# Designing a nanobody against an actinomycete ester cyclase

The target is an ester cyclase from Actinomycetes, possibly a single domain of a larger protein. Its binding site combines helices, strands and loops, with many nonpolar side chains and a polar fringe. The binder is a 116-residue nanobody. All structures and effects on binding described here are computed, and none has been measured.

Target sequence: MHADFRNHTASPGQSPGRDGVRVATEALHAAFSDFQVELLHCIGADDVVSTHKVFRGRHTGEWFGVPASGRPVEFAIMDITRYRDGLMVEHWAVADALTLLHQTGALG

Starting nanobody: QVQLQESGGGLVQAGGSLRLSCAASGNIDSNYYVGWYRQAPGKEREFVAGILDTTTYYADSVKGRFTISRDNAKNTVYLQMNSLKPEDTAVYYCAALQLHTLLQYWGQGTQVTVSS

Modelled complex:
């Protein structure tokens, strides 16, 4: 990621830089094993790339207070990323968090 | 940055009631799922109840006895616990998940003790 990287979907008061993205990514990798990404759609224009991805894994660690269930997880992320000099400089994302909450048992 | 503070725990007789509050320092809107979790000694943490916007979720063990609600003006989520049983004894945690980023926020917990 570029040193000026900004994650525009960060919560208010959250660091919009590389540290916020790293913390979220580390939590996912701690909770899910065999984590794989399937790219469904990728559209580019100018310095922007938009992707529609499906993330797959197995719930083998604690996530959002829920102990490992061993269940498979599969959820979508859509994002828009701006590049400069081949490096990411801006990022917007929407994750299907509700599906992930259901799959892990965080909703009972 | 969201910070969560639970209150309302304590000691209560079986059959009694308590209301837990989860006050948030940052704005928690429809982009946040808020849940209550509990952990009894020697057991894993378990889901109790959750709310996303107006939709509510409950563990089977508490359905009909517990009610989760949100007061957006006070930026607070409540857990009304009725018909309490000794098995409900636990530390209760409030937690929020920001849906777009998957970032998690946790309170420090409040003790609920239900005596026979």
């Amino acid at each position: 990621m570029h040193a000026d990287f900004r994650n525009h979907t960060a919560s208010p008061g959250q660091s919009p830089g590389r540290d916020g993205v790293r913390v979220a990514t580390e939590a996912l990798h701690a909770a899910f094993s065999d984590f794989q990404v399937e790219l469904l759609h990728c559209i580019g224009a100018d310095d922007v790339v938009s992707t529609h991805k499906v993330f797959r894994g197995r719930h083998t660690g604690e996530w959002f207070g829920v102990p490992a269930s061993g269940r498979p997880v599969e959820f979508a992320i859509m994002d828009i990323t701006r590049y400069r000099d081949g490096l990411m400089v801006e990022h917007w994302a929407v994750a299907d968090a509700l599906t992930l909450l259901h799959q892990t048992g965080a909703l009972g | 940055q969201v910070q969560l503070q639970e209150s309302g725990g304590g000691l209560v007789q079986a059959g009694g009631s308590l209301r837990l509050s989860c006050a948030a320092s940052g704005n928690i809107d429809s982009n946040y799922y808020v849940g209550w979790y509990r952990q009894a000694p020697g057991k894993e943490r378990e889901f109790v109840a959750g709310i996303l916007d107006t939709t509510t979720y409950y563990a089977d063990s508490v359905k009909g006895r517990f009610t989760i609600s949100r007061d957006n003006a006070k930026n607070t989520v409540y857990l009304q616990m009725n018909s309490l049983k000794p098995e409900d004894t636990a530390v209760y945690y409030c937690a929020a998940l920001q849906l777009h980023t998957l970032l998690q926020y946790w309170g420090q917990g409040t003790q609920v003790t239900v005596s026979s």

Numbering runs sequentially along each chain and follows no antibody scheme. Edited residues always belong to the binder, and target residues are labelled as such. Each trial is compared with the working design, the best so far, and its edits are discarded unless stated otherwise.

## 1. Positions 57 and 97

Tryptophan in place of Tyr57 (CDR2) and methionine in place of Leu97 (CDR3) are predicted to destabilize the complex severely. Tyr57 rests against target Leu107, and Leu97 against target Trp63, Phe64 and Leu101. Both replacements are hydrophobic, so shape may be the difficulty, but the variant cannot be placed reliably.

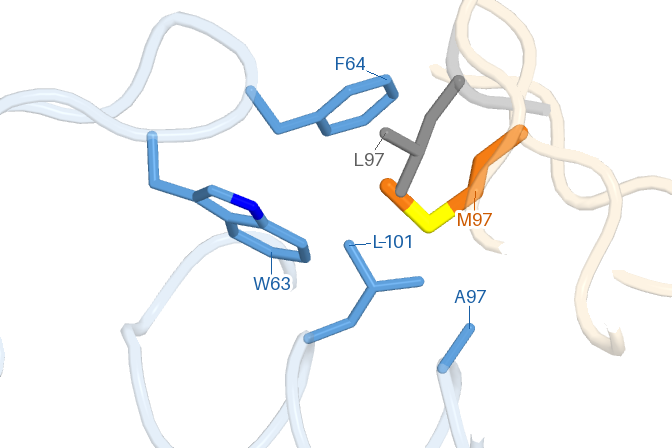
Methionine (orange) in place of Leu97 (gray), with target Trp63, Phe64, Ala97 and Leu101 (blue). Dashes in these pictures mark polar contacts in a single prediction; the text goes by what most predictions agree on, which may be fewer bonds.

## 2. Positions 97, 100, 101 and 103

With valine in place of Leu97, leucine in place of both His100 and Thr101, and isoleucine in place of Leu103, all in CDR3, the modelled interaction gets much weaker. Its geometry is uncertain. Valine may fall short of the aromatic rings Leu97 reaches, and isoleucine may fit poorly where Leu103 meets target Gln14 and Ala24.

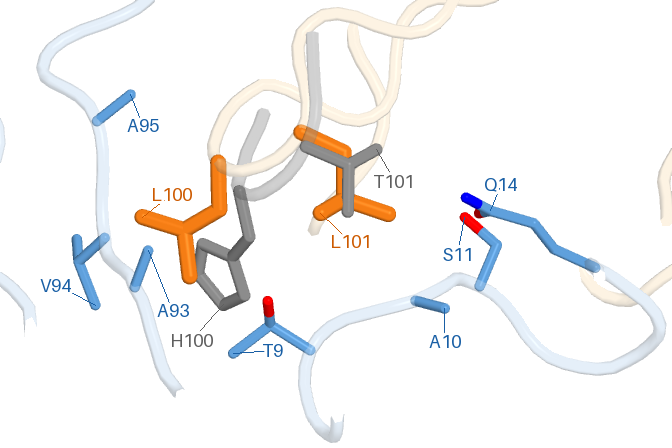
Leucines in place of His100 and Thr101, overlaid on the earlier pose near target Thr9 and Ala93.

## 3. Positions 32, 33, 57 and 103

Tryptophan in place of Tyr32 and Tyr57, leucine in place of Tyr33 and valine in place of Leu103 come out far behind in the prediction. In CDR1, Tyr32 hydrogen-bonds to target Ser11, while Tyr33 covers target Phe64, Leu101 and Leu107. Losing either could matter, though no dependable structure emerges.

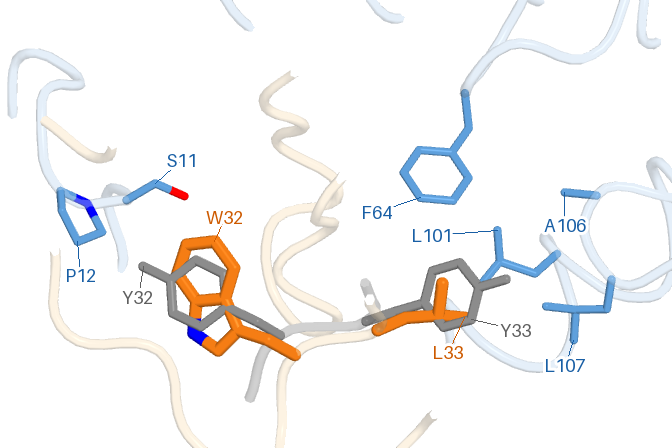
Leucine in place of Tyr33 and tryptophan in place of Tyr32, near target Ser11, Phe64 and Leu107.

## 4. Positions 102 and 103

Valine in place of Leu102 and phenylalanine in place of Leu103 are predicted to impair binding greatly. Leu102 sits among target Leu28, Phe75, Ala95 and Ala97. Valine might underfill this greasy pocket, or the new ring next door might crowd the loop; the pose is too uncertain to tell.

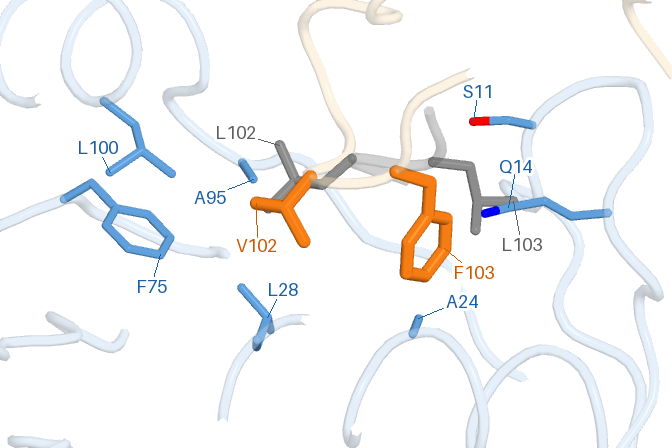
Valine in place of Leu102 and phenylalanine in place of Leu103, near target Ala24, Leu28 and Phe75.

## 5. Positions 100 and 104

Arginine in place of His100 and isoleucine in place of Gln104 (CDR3) make the modelled interaction far weaker. His100 only grazes the target strand from Ala93 to Ala95, and Gln104 lies against target Phe64. Isoleucine removes an amide that can hydrogen-bond, but without a settled pose the cause stays open.

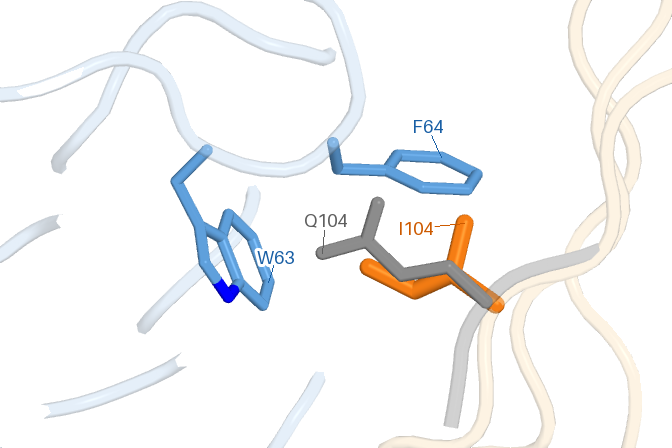
Isoleucine in place of Gln104, overlaid on the earlier pose beside target Trp63 and Phe64.

## 6. Positions 33, 96, 99 and 100

Phenylalanine in place of Tyr33, serine in place of Ala96 and lysine in place of both Leu99 and His100 come out behind in the prediction. Phe33 keeps the tyrosine's partners, Ser96 stays marginal, and Lys100 gains a backbone hydrogen bond with target Ala95. However, Lys99 loses the leucine's close contact with target Ala97, and charge may suit this nonpolar surface poorly.

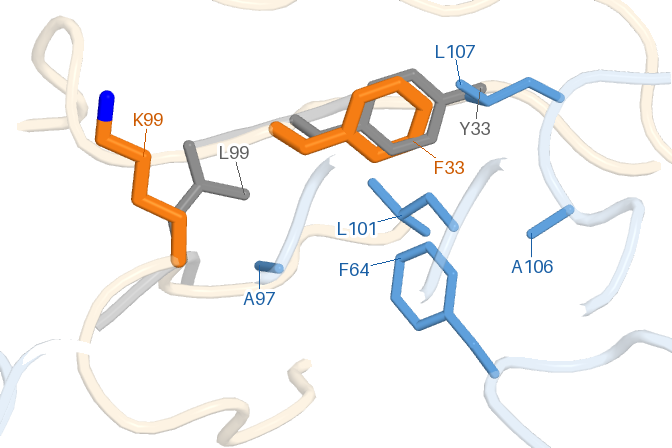
Phenylalanine in place of Tyr33 and lysine in place of Leu99, near target Phe64, Ala97 and Leu101.

## 7. Positions 33 and 97

Tryptophan in place of Tyr33 and tyrosine in place of Leu97 are predicted to destabilize the complex substantially. Both original residues touch target Phe64 and Leu101, so enlarging them together may overfill a shared space. No trustworthy pose confirms this.

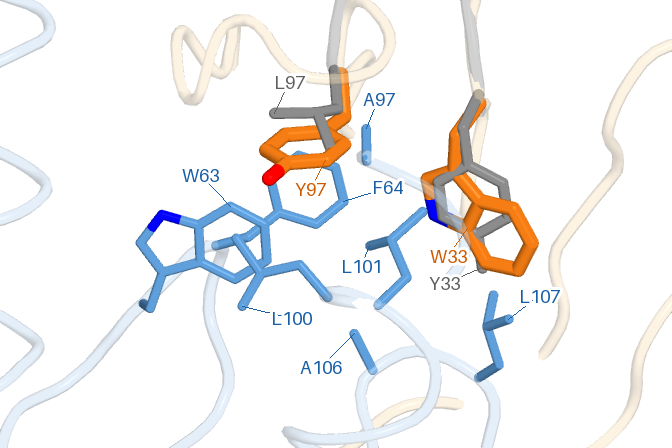
Tryptophan in place of Tyr33 and tyrosine in place of Leu97, overlaid on the earlier pose near target Phe64 and Leu101.

## 8. Positions 57 and 101

Predicted binding is badly impaired by leucine in place of Tyr57 and alanine in place of Thr101. The smaller side chains offer less surface to target Leu107 and Thr9, respectively, although the variant's own contacts are unresolved.

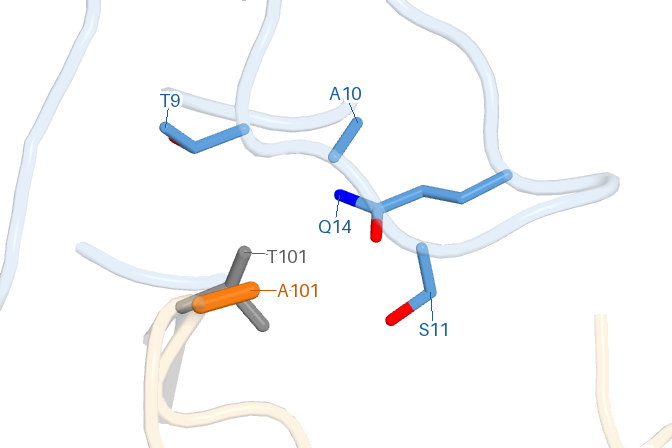
Alanine in place of Thr101, overlaid on the earlier pose near target Thr9 and Ser11.

## 9. Positions 33, 57, 96 and 100

With phenylalanine in place of Tyr33, leucine in place of Tyr57, isoleucine in place of Ala96 and aspartate in place of His100, the modelled interaction gets weaker. Phe33 and Leu57 retain their partners, Ile96 stays peripheral, Asp100 meets target Thr9, and binder Leu52 reaches target Leu98. Framework Arg45 and Phe47 lose target Gly65 and Gly108, respectively, which may outweigh those gains.

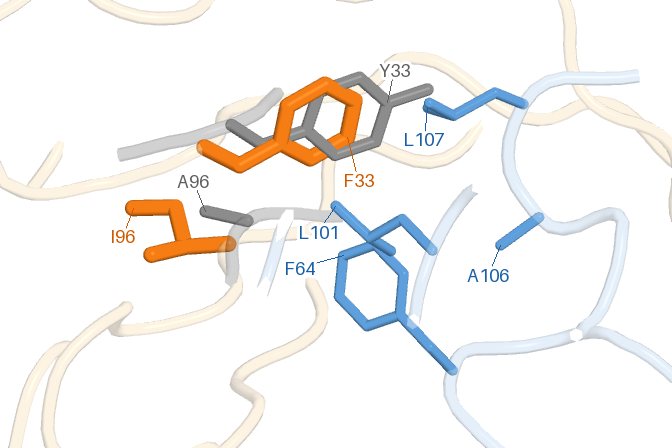
Phenylalanine in place of Tyr33 and isoleucine in place of Ala96, near target Phe64 and Leu107.

## 10. Positions 101 and 105

Isoleucine in place of Thr101 and phenylalanine in place of Tyr105 (CDR3) fall far behind in the prediction. Each removes a hydroxyl near the polar target loop carrying Thr9, Ser11 and Gln14, which Tyr105 merely brushes. Polarity may matter here, but the new arrangement is uncertain.

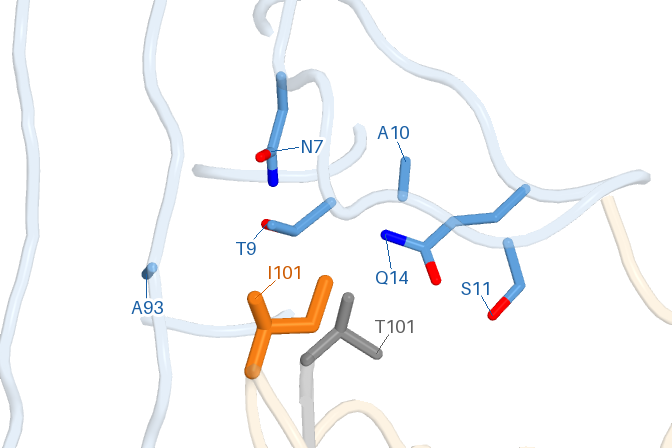
Isoleucine in place of Thr101, near target Asn7, Thr9 and Ala93.

## 11. Positions 98 and 101

Glutamate in place of Gln98 (CDR3) and tyrosine in place of Thr101 are predicted to stabilize the complex. Whereas threonine touches only target Thr9, tyrosine hydrogen-bonds to target Asn7, Thr9 and His91 and also contacts target Val21 and Ala93. Binder His100 and Leu103 gain contacts too. Glu98 stays peripheral, so the tyrosine's reach and hydroxyl are the likelier, though not isolated, cause. Both edits enter the working design.

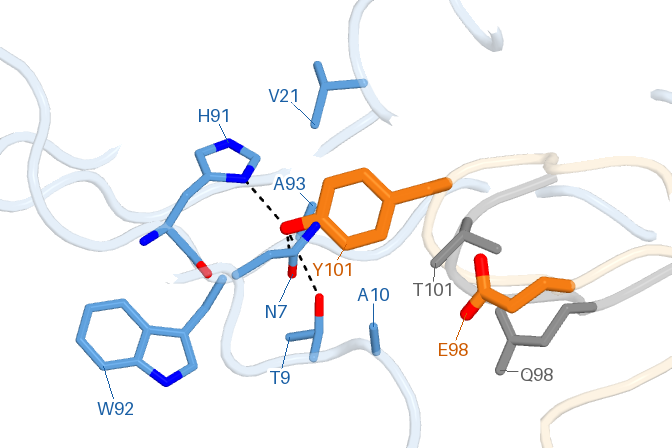
Tyrosine in place of Thr101 and glutamate in place of Gln98, near target Asn7, Thr9 and His91.

## 12. Positions 31, 101, 103 and 104

Aspartate in place of Asn31 (CDR1), threonine in place of Tyr101, alanine in place of Leu103 and isoleucine in place of Gln104 sharply weaken the modelled interaction. The pose is unreliable, but threonine probably cannot reach target His91, and alanine offers little to target Pro16, Gly20 and Ala24, which Leu103 covers.

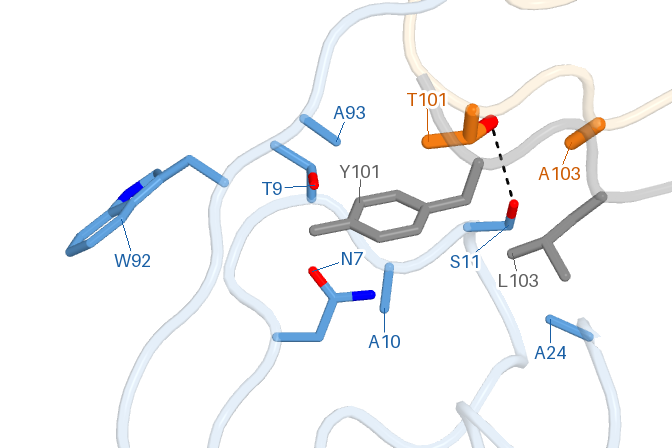
Threonine in place of Tyr101 and alanine in place of Leu103, near target Asn7, Thr9 and Ala24.

## 13. Positions 29 and 98

Tyrosine in place of Asp29 (CDR1) and aspartate in place of Glu98 are predicted to impair binding heavily. Asp98 gains a hydrogen bond to target Ser11, while position 29 loses its faint contact there and binder Tyr101 loses target Val21. These small shifts do not readily explain so large a setback.

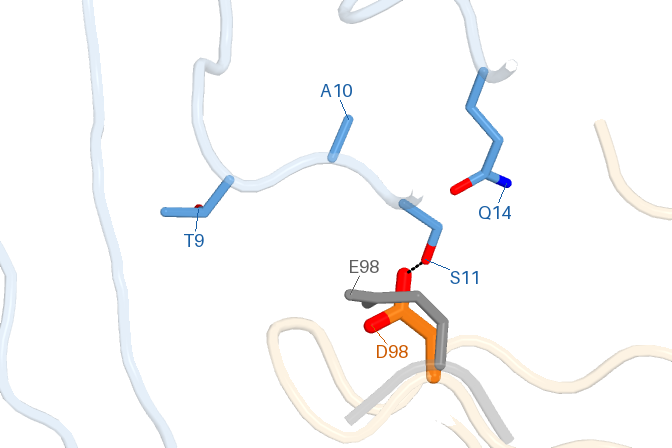
Aspartate in place of Glu98, near target Thr9, Ser11 and Gln14.

## 14. Positions 96 and 99

Leucine in place of Ala96 and proline in place of Leu99 come out ahead in the prediction. Leu96 still only skims target Phe64. Position 99 trades contact with target Ala97 for a backbone hydrogen bond with target Ala95. Binder His100 bonds to the backbone of target Ala93 and Leu52 reaches target Leu98, although contacts with target Val94 and Pro16 lapse. Proline may stiffen CDR3 in a shape that pairs with the strand. Both edits are carried forward.

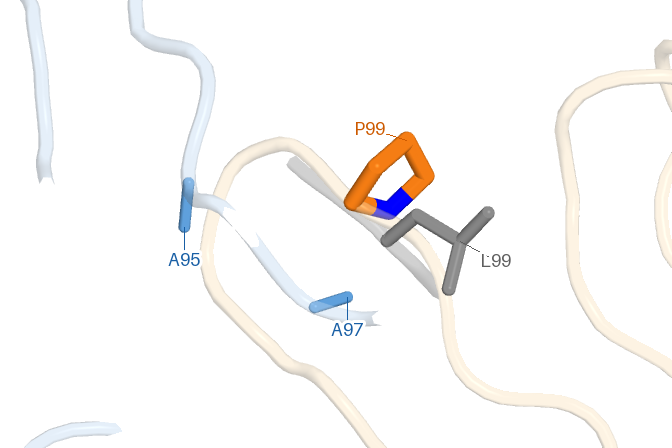
Proline in place of Leu99, beside target Ala95 and Ala97.

## 15. Positions 96 and 103

The modelled interaction gets far weaker with tryptophan in place of Leu96 and tyrosine in place of Leu103. Large rings may not fit near target Phe64 or against the helix at target Ala24, though no clear pose shows a clash.

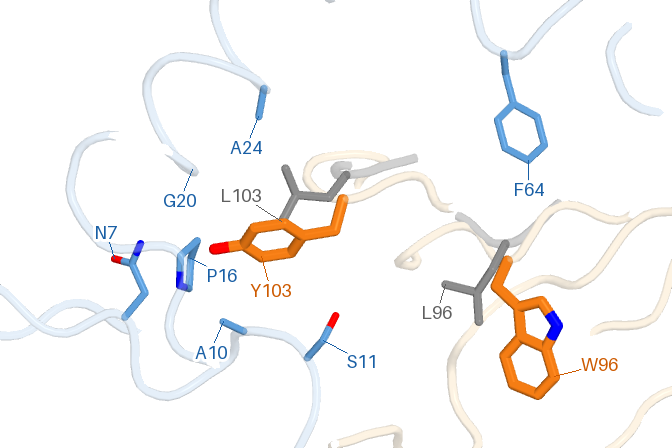
Tyrosine in place of Leu103 and tryptophan in place of Leu96, overlaid on the earlier pose near target Ala24 and Phe64.

## 16. Positions 96, 101, 103 and 104

Alanine in place of Leu96, threonine in place of Tyr101, phenylalanine in place of Leu103 and isoleucine in place of Gln104 are predicted to destabilize the complex greatly. Placement is again doubtful. Removing the tyrosine's bonds to target Asn7 and His91 is one plausible cause, and bulk beside target Ala24 another.

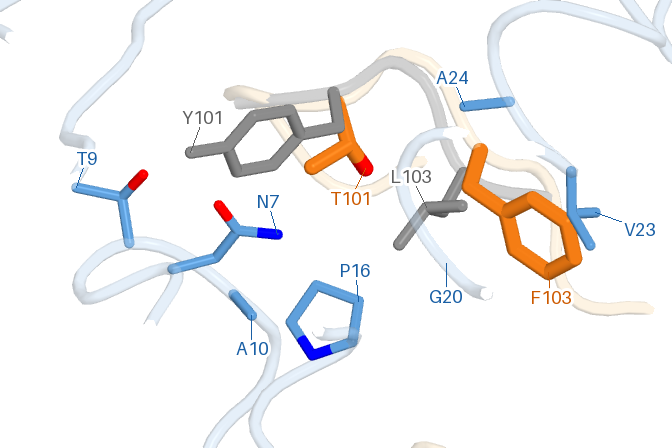
Threonine in place of Tyr101 and phenylalanine in place of Leu103, overlaid on the earlier pose near target Asn7 and Ala24.

## 17. Positions 53 and 100

Glycine in place of Asp53 (CDR2) and arginine in place of His100 are predicted to impair binding. Position 53 makes no lasting contact in either form. Arg100 still touches target Thr9, but exchanges the bond to target Ala93 for a backbone bond with target Ala95. Histidine may fit the strand better, or glycine may loosen CDR2.

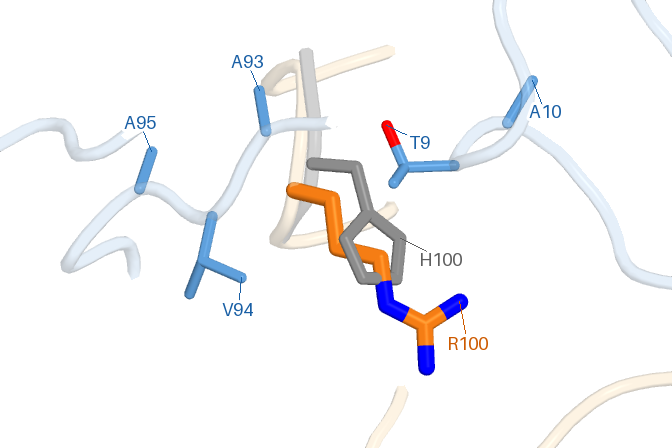
Arginine in place of His100, near target Thr9, Ala93 and Ala95.

## 18. Positions 27, 31, 33 and 103

Alanine in place of Asn27 (CDR1), aspartate in place of Asn31, phenylalanine in place of Tyr33 and methionine in place of Leu103 are predicted to improve binding. Ala27 and Asp31 make no persistent contact, Phe33 keeps its nonpolar partners, and Met103 still meets target Ala24. The contacts leave the gain unexplained, and Phe33 also appears in the unfavorable trials 6 and 9. All four edits are kept.

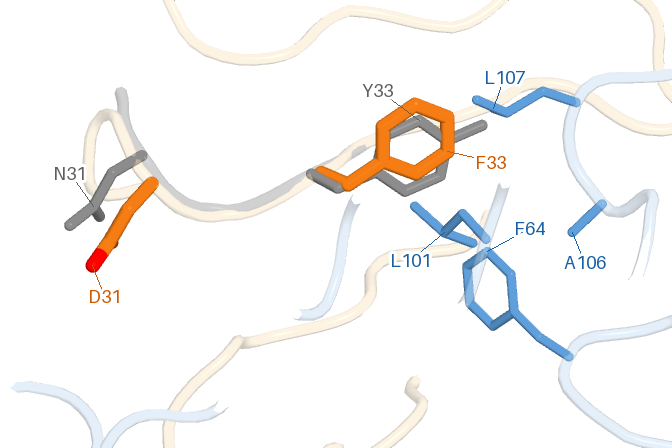
Phenylalanine in place of Tyr33 and aspartate in place of Asn31, with target Phe64, Leu101 and Leu107.

## What the target asks of a binder

The best design combines the edits of trials 11, 14 and 18. It comes out far ahead of the start in the prediction, with a confidently modelled interface.

Final nanobody: QVQLQESGGGLVQAGGSLRLSCAASGAIDSDYFVGWYRQAPGKEREFVAGILDTTTYYADSVKGRFTISRDNAKNTVYLQMNSLKPEDTAVYYCALLEPHYLMQYWGQGTQVTVSS

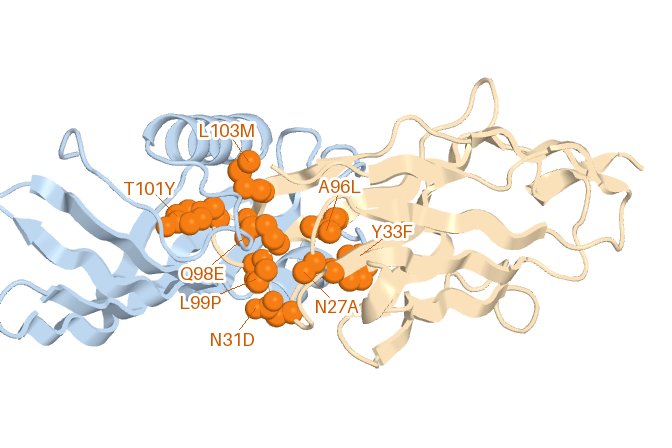
The final complex, with the target pale blue, the binder pale orange and side chains that differ from the start as orange spheres.

The predictions favor close nonpolar cover of target Phe64, Leu101 and Leu107, supplied by binder Phe33, Tyr57 and Leu97 with framework Tyr37, Phe47 and Trp106. They favor leucine at 102 for the pocket by target Leu28 and Phe75, and a flexible aliphatic residue, methionine or leucine, at 103.

Polar groups are favored where they find partners. Binder Tyr101 reaches target Asn7 and His91, Pro99 and His100 bond to the target strand's backbone, and Gln104 bonds to the backbone of target Phe64.

Variants fare poorly in the predictions when they carry tryptophan at 33, 57 or 96, rings or shorter side chains at 103, charge at 100, isoleucine at 104, or any of the replacements tried for Leu97 and Leu102. Because every trial combines edits, these preferences are inferences from groups of changes.